# Designing a nanobody against a Methylobacteriaceae protein

The target is a protein from Methylobacteriaceae annotated as an anaerobic, typically selenocysteine-containing protein. The sequence used here may be a single domain of it. Its site consists of several strands and neighbouring loops, with a mixture of nonpolar, polar and charged side chains.

Target sequence: MLRHAPLGLGLMTILFAQAAAAQGKPDTPPKSASMPSVELKITKQDGKAVCSPTELRLAANSNVTINIISQSDSPVMLTSLNQFKNDQILHHDGDLAHAASGDGYTVKQNGKGVLKLRTLAAGEQEYGCASINNQKEVFRGKLILSPPSE

Starting nanobody (VHH): EVQLVESGGGVVQPGGSLRLSCAASGFTISKYSMYWYRQAAGIERELIASILTDGDTDYVDSVKGRFTISRDNSENTMYLQMNSLRAEDTGLYYCARPKSLFLLLFGGGSDGYAYWGQGTLVTVSS

In silico complex, binder last:
């Protein structure tokens, strides 16, 4: 079931085929591990943005999808030391405003977004978020990159 | 090189209005999130307004409804329209362009997380 039935074949185009996507053209396979998906949830508590999970665990050296859901009534900045830099981003979609500094995103109020990225080597780094209108109360979490299981 | 120059500060009576300008050079202002900060004597510099690359704006509660941030991309200039000024609005007003979101959030309170202008002084007094 995880053989990747790409969707996207909407109009009349070959979405699944896996189908016969764009008419028999082969899909581009992932280069390393499968593409696991994790959720990052944002809430606002007493004017402070809070991101969950506090320890964001991703497979290292892998293509990973982060599904972002904000329940904050103000935009929230999301960043990390290195993992959210442009060179590591494969694709972003939804209610994400790309930071011109190239190291993060602003998640729009009550927004949903998708971030597809190439993860760095195993290790730990800080990640965090803050409401754009309360930048001094920063939520600080850890991004933990671990070798993928076989 | 990146430069920001604020202007338009002055002395005004309570209830009055001022329009501040932030002229940018060395970069295209519409490609960056831009911020206005203010600093009253004895107080840390505080954010008051932001404008994102897509034009969305946000404000802290103390100025919401009274201040309006905007930009003119053809002049490469950001503005702060300040109405209904109060004595507590007195302070030095800075525009800023962040160098990185990580430094903005995790930089430990130093001014090195952004490019700053020199500031323009606003005094609200009778």
């Amino acid at each position: 079931m995880l053989r990747h039935a790409p969707l996207g074949l909407g109009l009349m185009t070959i979405l699944f085929a896996q189908a016969a996507a764009a008419q028999g053209k082969p899909d581009t396979p992932p280069k390393s591990a499968s593409m696991p998906s994790v959720e990052l949830k944002i809430t606002k508590q007493d004017g402070k943005a809070v991101c969950s999970p506090t320890e964001l665990r991703l497979a290292a050296n892998s293509n990973v999808t982060i599904n972002i859901i904000s329940q904050s009534d103000s935009p929230v900045m999301l960043t990390s030391l290195n993992q959210f830099k442009n060179d590591q981003i494969l694709h972003h979609d939804g209610d994400l405003a790309h930071a011109a500094s190239g190291d993060g995103y602003t998640v729009k109020q009550n927004g949903k977004g998708v971030l597809k990225l190439r993860t760095l080597a195993a290790g730990e780094q800080e990640y965090g978020c803050a409401s754009i209108n309360n930048q001094k109360e920063v939520f600080r979490g850890k991004l933990i990159l671990s070798p993928p299981s076989e | 090189e990146v430069q920001l120059v604020e202007s338009g500060g002055g002395v005004v009576q309570p209830g009055g209005s001022l329009r501040l300008s932030c002229a940018a050079s060395g970069f295209t202002i519409s490609k960056y999130s831009m911020y206005w900060y203010r600093q009253a004597a004895g107080i840390e510099r505080e954010l008051i307004a932001s404008i994102l690359t897509d034009g969305d704006t946000d404000y802290v509660d103390s100025v919401k409804g009274r201040f309006t941030i905007s930009r003119d991309n053809s002049e490469n200039t950001m503005y702060l329209q300040m109405n209904s000024l109060r004595a507590e609005d007195t302070g030095l007003y800075y525009c800023a362009r962040p160098k990185s979101l990580f430094l903005l959030l995790f930089g430990g309170g130093s001014d090195g997380y952004a490019y700053w202008g020199q500031g323009t002084l606003v005094t609200v007094s009778s």

All structures and binding outcomes here are computed predictions, and none comes from an experiment. Residues are numbered sequentially along each chain, without an antibody numbering scheme. Each trial makes one change to the reference, the best design so far, which at first is the starting nanobody.

## Trial 1: L101→P

With L101→P in CDR3, computed binding goes down sharply. The leucine lies against target M77, T79, A99 and G104 and makes a backbone hydrogen bond to target D103. The proline variant cannot be placed reliably, so its contacts are unknown. Proline restricts the backbone and lacks an amide hydrogen, and either feature could disturb this loop. L101 stays.

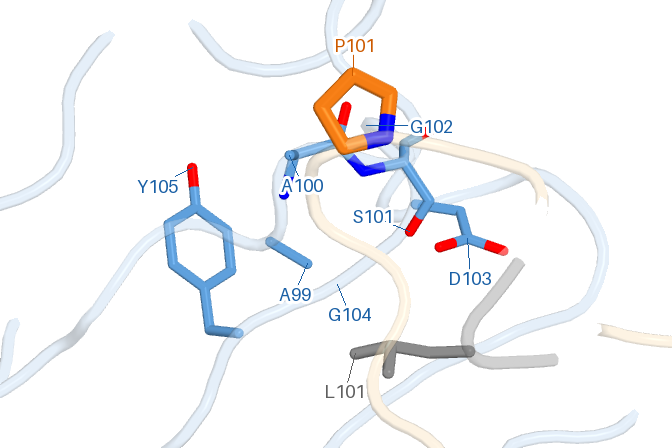
L101→P laid onto the earlier pose, with the old side chain gray, the new one orange, and target residues including A99, D103 and G104 blue. The close-ups each come from a single predicted structure, whose polar contacts are dashed; the text follows the consensus of the predictions, so the two can differ.

## Trial 2: L105→M

Changing L105→M in CDR3 leaves computed binding about the same. Both side chains meet target M77, T79, C129, A130 and V138, and the variant adds a backbone hydrogen bond to target R140. Methionine is nonpolar and close to leucine in size, which probably lets it cover the same patch. The reference keeps leucine.

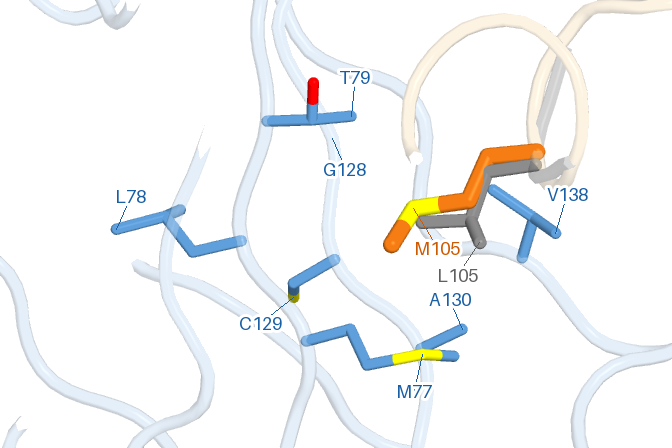
L105→M beside target M77, T79, C129, A130 and V138.

## Trial 3: L101→W

L101→W makes the nanobody far less likely to bind, by the model. Leucine fits among target M77, T79, A99 and G104, whereas tryptophan yields no trustworthy arrangement of the complex. Its double ring may be too bulky for that space, even though it is largely nonpolar. The change is dropped.

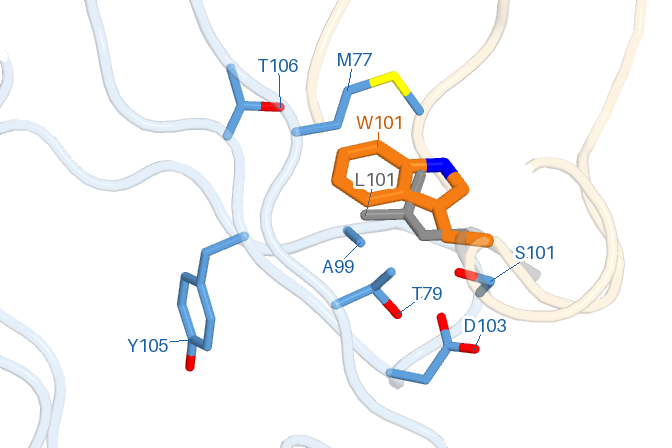
L101→W with target M77, T79, A99 and D103.

## Trial 4: L105→D

Computed binding falls steeply with L105→D. No dependable pose emerges to compare with leucine's place on the mostly nonpolar patch around target M77, A130 and V138. Burying aspartate there would strip water from a charged group, a plausible reason why it fails where methionine is tolerated. The reference is unchanged.

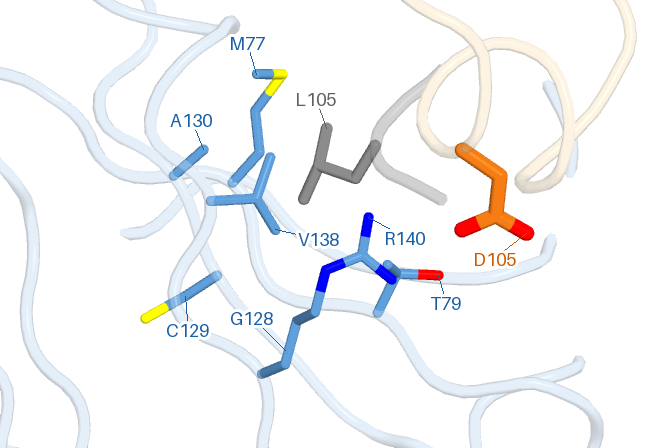
L105→D laid onto the earlier pose, near target M77, A130, V138 and R140.

## Trial 5: P98→L

With P98→L in CDR3, computed binding goes up. Proline has no consistent contact with the target, and leucine only grazes target S101. Elsewhere, binder V60 comes to rest against target N133.

These modest contacts do not clearly explain the gain. Removing proline's backbone restriction may help CDR3 settle onto the site. The variant with L98 becomes the reference.

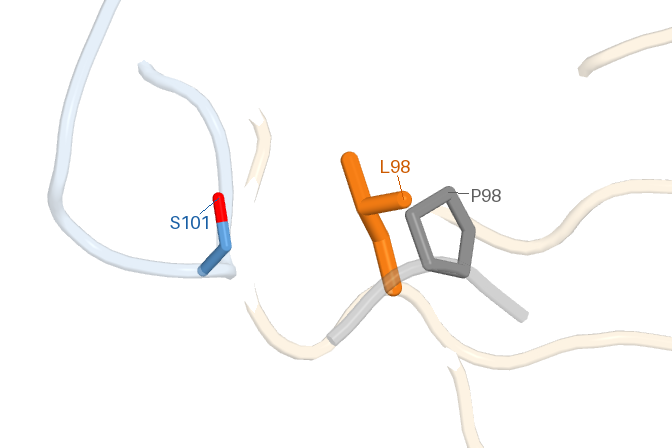
P98→L near target S101.

## Trial 6: S33→N

The CDR1 change S33→N makes the design more likely to bind, by the model. Serine brushes target A100, while asparagine makes similarly faint contact with target T106. The amide reaches farther and remains polar, but no new hydrogen bond appears, so the cause is uncertain. N33 is carried forward with L98.

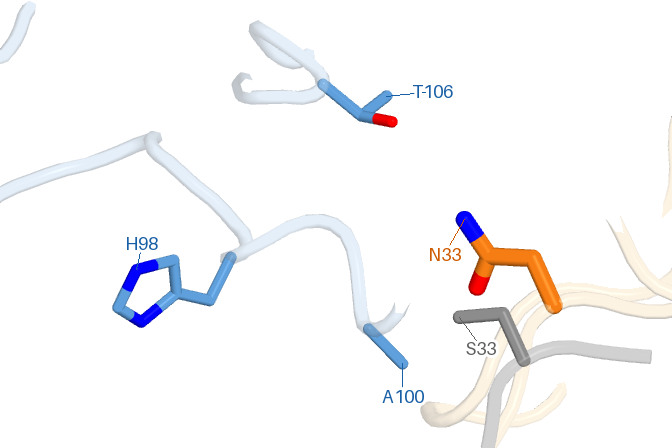
S33→N with target H98, A100 and T106.

## Trial 7: Y32→R

Y32→R, also in CDR1, lowers computed binding. Both residues lean on target A100, so the partner alone does not explain the difference. A flat aromatic ring may cover alanine's methyl group better than a flexible, charged chain does. The reference retains Y32.

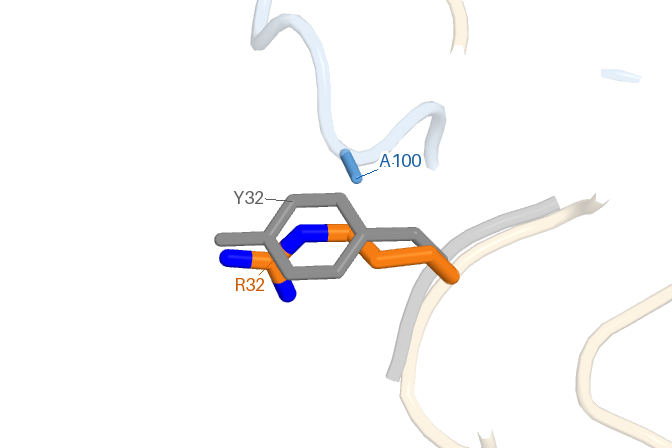
Y32→R beside target A100.

## Trial 8: F102→W

After F102→W in CDR3, the design is about as likely to bind as before, by the model. Tryptophan preserves the backbone hydrogen bonds to target T79 and D103 and still lies against target S80, L81 and E126, but loses the packing against T79. Elsewhere, binder N33 gains a hydrogen bond to the backbone of target H98, and binder L52 meets target A97.

This position appears to have room for a larger ring, without any net benefit. F102 stays.

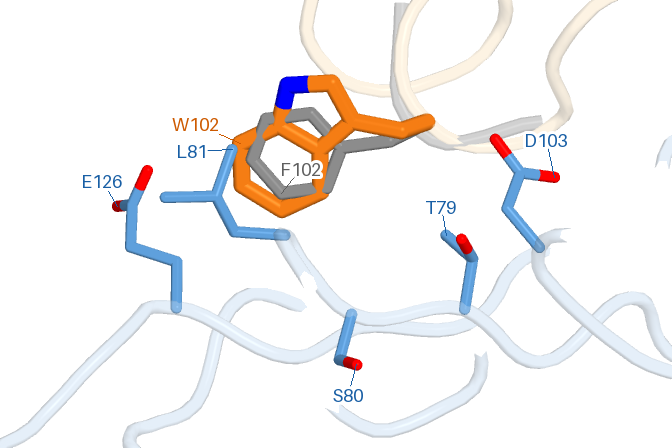
F102→W among target T79, S80, L81, D103 and E126.

## Trial 9: D58→Y

Computed binding rises with D58→Y in CDR2. Aspartate contacts only target I132. Tyrosine keeps that contact, reaches target P75 and forms a hydrogen bond to target Q109. Further contacts appear between binder L47 and target N133, binder L52 and target I132, and binder L104 and target Q135.

The chemistry suggests a reason: the ring offers proline and isoleucine a nonpolar surface in place of a charge, while the hydroxyl suits the glutamine amide. Y58 joins N33 and L98 in the reference.

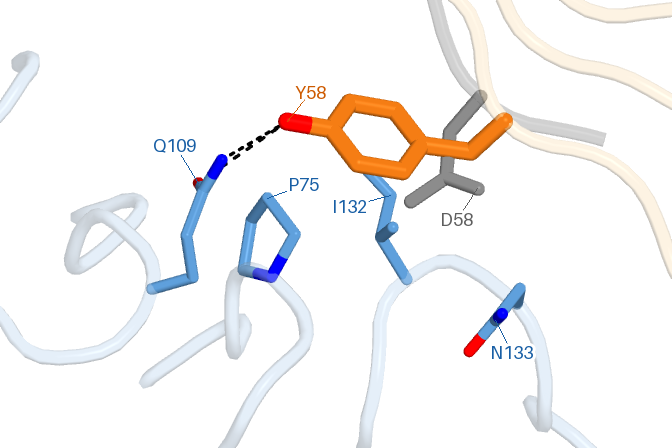
D58→Y with target P75, Q109, I132 and N133.

## Trial 10: L101→F

By the model, L101→F leaves the nanobody less likely to bind. Phenylalanine retains leucine's contacts with target M77, T79, A99 and G104 and the backbone hydrogen bond to target D103, and it also reaches target Y105.

An added contact therefore need not mean a better fit. Together with the larger losses for proline and tryptophan, this suggests that the space suits leucine's size and shape. Leucine is kept.

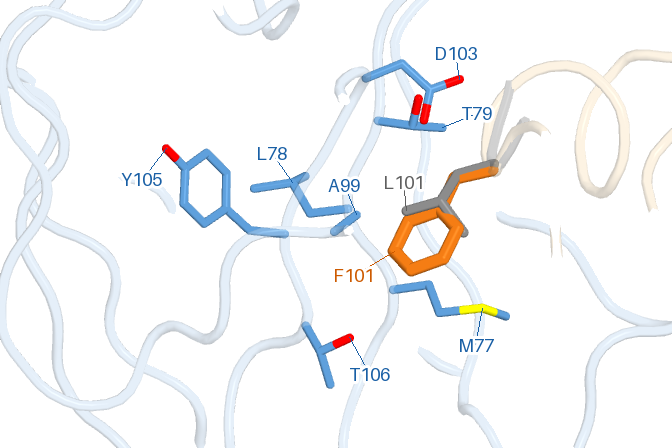
L101→F among target M77, T79, A99, D103 and Y105.

## Trial 11: S50→W

S50→W in CDR2 sends computed binding far down. Serine only skims target I132, and tryptophan presses against it more fully. Binder L105 and F106 also gain contacts with target M77 and T79, respectively. However, binder Y35 leaves target I132, binder L47 leaves target N133, and binder Y37 loses its hydrogen bond to target Q135.

The large ring seems to make its own contact by displacing this target loop from neighbouring binder residues. The change is discarded.

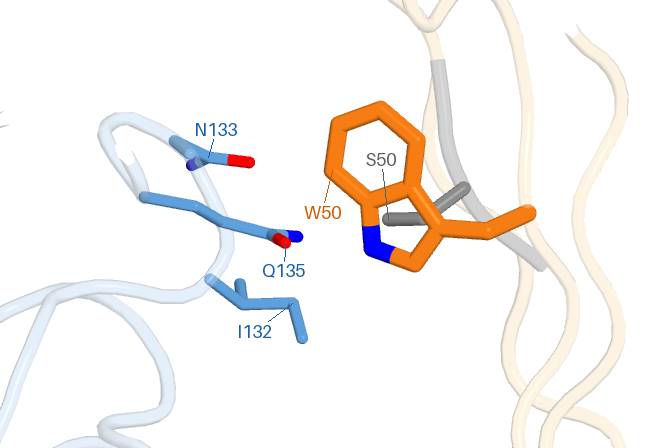
S50→W beside target I132, N133 and Q135.

## Trial 12: S100→R

With S100→R in CDR3, the design is much less likely to bind, by the model. Serine forms a hydrogen bond to target D103. Arginine lies against that aspartate, forms a salt bridge with it and hydrogen-bonds to the backbone of target S80 and L81. It also brings its positive charge close to target K85, and binder Y58 loses contact with target I132.

Charge repulsion and the cost of fitting a long side chain may outweigh the new bonds. S100 remains.

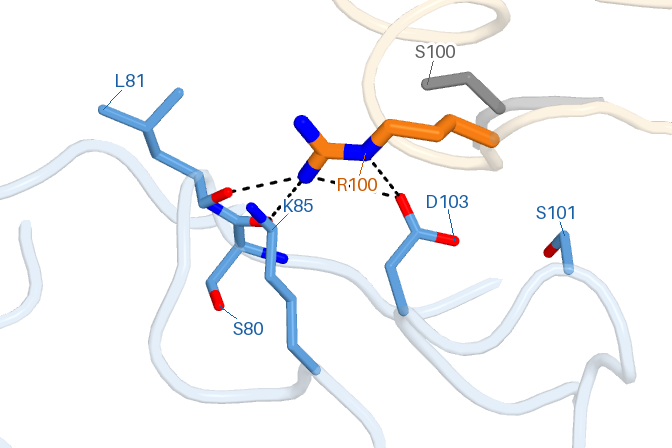
S100→R with target S80, L81, K85 and D103.

## Trial 13: S50→L

Computed binding goes down with S50→L. Like serine, leucine makes only marginal contact with target I132, but its neighbours rearrange. Binder Y35 loses target I132, binder L47 shifts from target N133 to I132, and binder L52 shifts from target I132 to A97. Binder D54 gains a salt bridge with target K108.

As with tryptophan, extra bulk appears to unsettle the fit around this target loop. The reference keeps serine.

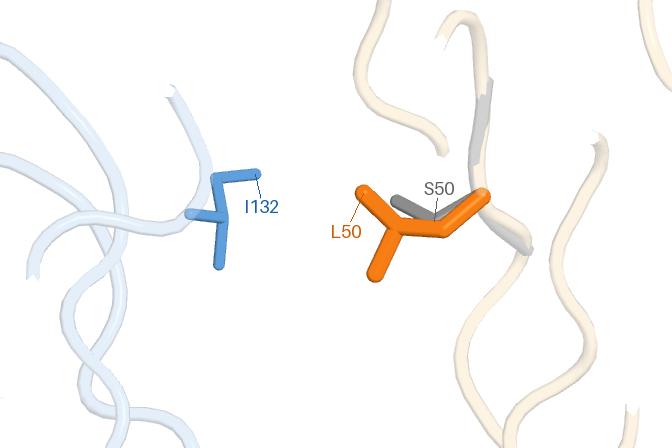
S50→L near target I132, with the old binder laid onto the new pose.

## Trial 14: F106→Y

The CDR3 change F106→Y makes binding less likely, by the model. Phenylalanine rests on target E126, Y127, G128 and R140. Tyrosine loses the G128 contact, keeps the others and adds a hydrogen bond to the backbone of target Y127. That bond may not repay the cost of shifting the ring and removing water from its hydroxyl. F106 is retained.

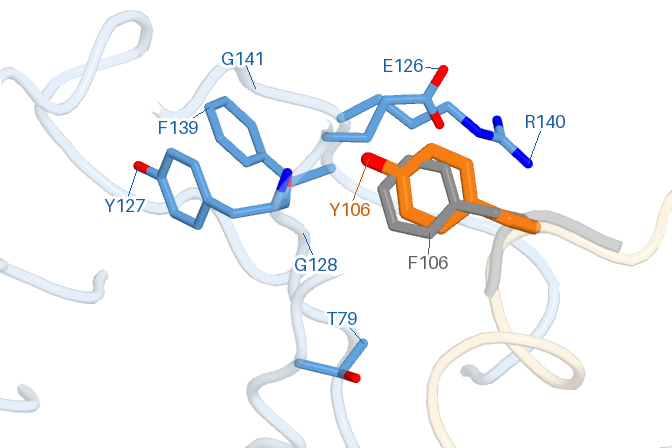
F106→Y beside target E126, Y127, G128 and R140.

## Trial 15: S50→I

S50→I brings a large drop in computed binding. Serine's light touch on target I132 disappears, and isoleucine finds no lasting partner. Binder Y35 and L47 separate from target I132 and N133, respectively, and binder Y37 loses its hydrogen bond to target Q135. New hydrogen bonding from binder D61 to target N133, and contact between binder L105 and target M77, do not compensate.

Every larger residue tried here disrupts the same Y35 and L47 contacts, and the most damaging, tryptophan and isoleucine, also break the Y37 bond. Serine probably serves by leaving room for its neighbours, and it stays.

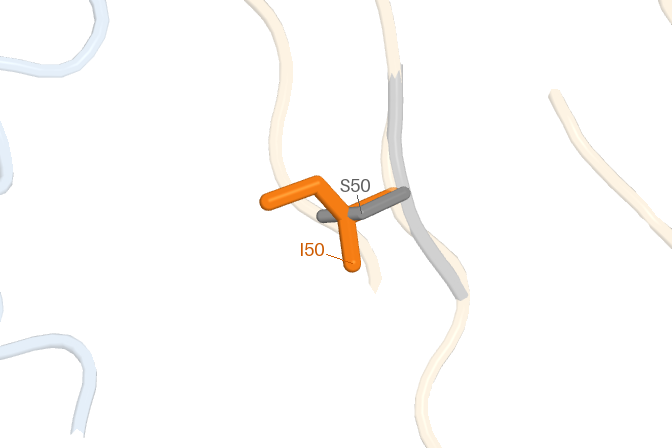
S50→I, with the old binder laid onto the new pose.

## Trial 16: L105→T

L105→T leaves the design far less likely to bind, by the model. In the current reference, leucine contacts target T79, C129, A130 and V138 and makes a backbone hydrogen bond to target R140. Threonine keeps only T79 and V138. Binder L47 also loses target N133 and Q135, and binder L52 loses target I132, although binder D54 gains a salt bridge with target K108.

Since methionine is tolerated while aspartate and threonine are not, this patch seems to need a nonpolar side chain with enough reach. L105 stays.

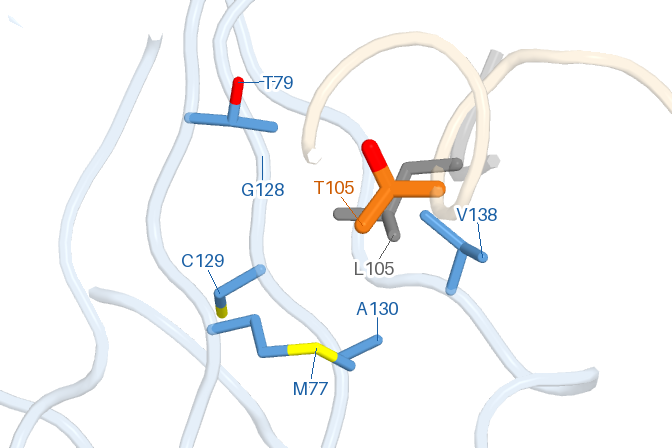
L105→T with target T79, C129, A130 and V138.

## The final design

The best design combines S33→N, D58→Y and P98→L. By the model, it is far more likely to bind than the starting nanobody, and its interface is predicted with confidence.

Final sequence: EVQLVESGGGVVQPGGSLRLSCAASGFTISKYNMYWYRQAAGIERELIASILTDGDTYYVDSVKGRFTISRDNSENTMYLQMNSLRAEDTGLYYCARLKSLFLLLFGGGSDGYAYWGQGTLVTVSS

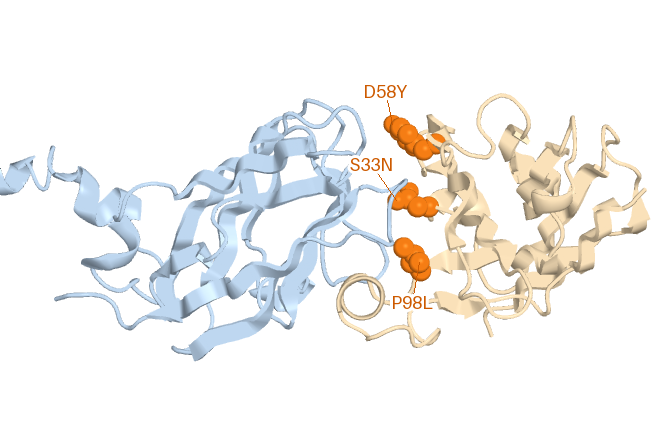
The final complex, with the target pale blue, the binder pale orange, and the changed side chains N33, Y58 and L98 as orange spheres.

## What this target wants from a binder

The predictions favor a nonpolar CDR3 surface laid across the target's strands and secured by backbone hydrogen bonds. Among the residues tried, binder position 101 does best with leucine, 102 accepts phenylalanine or tryptophan, 105 accepts leucine or methionine, and 106 prefers phenylalanine to tyrosine. Beside them, binder S100 provides a small polar partner for target D103.

Around target I132, N133 and Q135, the modelled interface rests on binder Y35, Y37, L47, L52 and Y58. Tyrosine at 58 offers both a ring and a hydrogen bond, while a small serine at 50 appears to let this group fit. The predictions also favor binder Y32, N33 and L98, for less clear reasons.

The changes to avoid in the binder, according to the model, are proline or aromatic rings at 101, short polar or charged residues at 105, bulky side chains at 50, and arginine at 32 or 100. A new contact is best judged together with the neighbouring contacts it disturbs.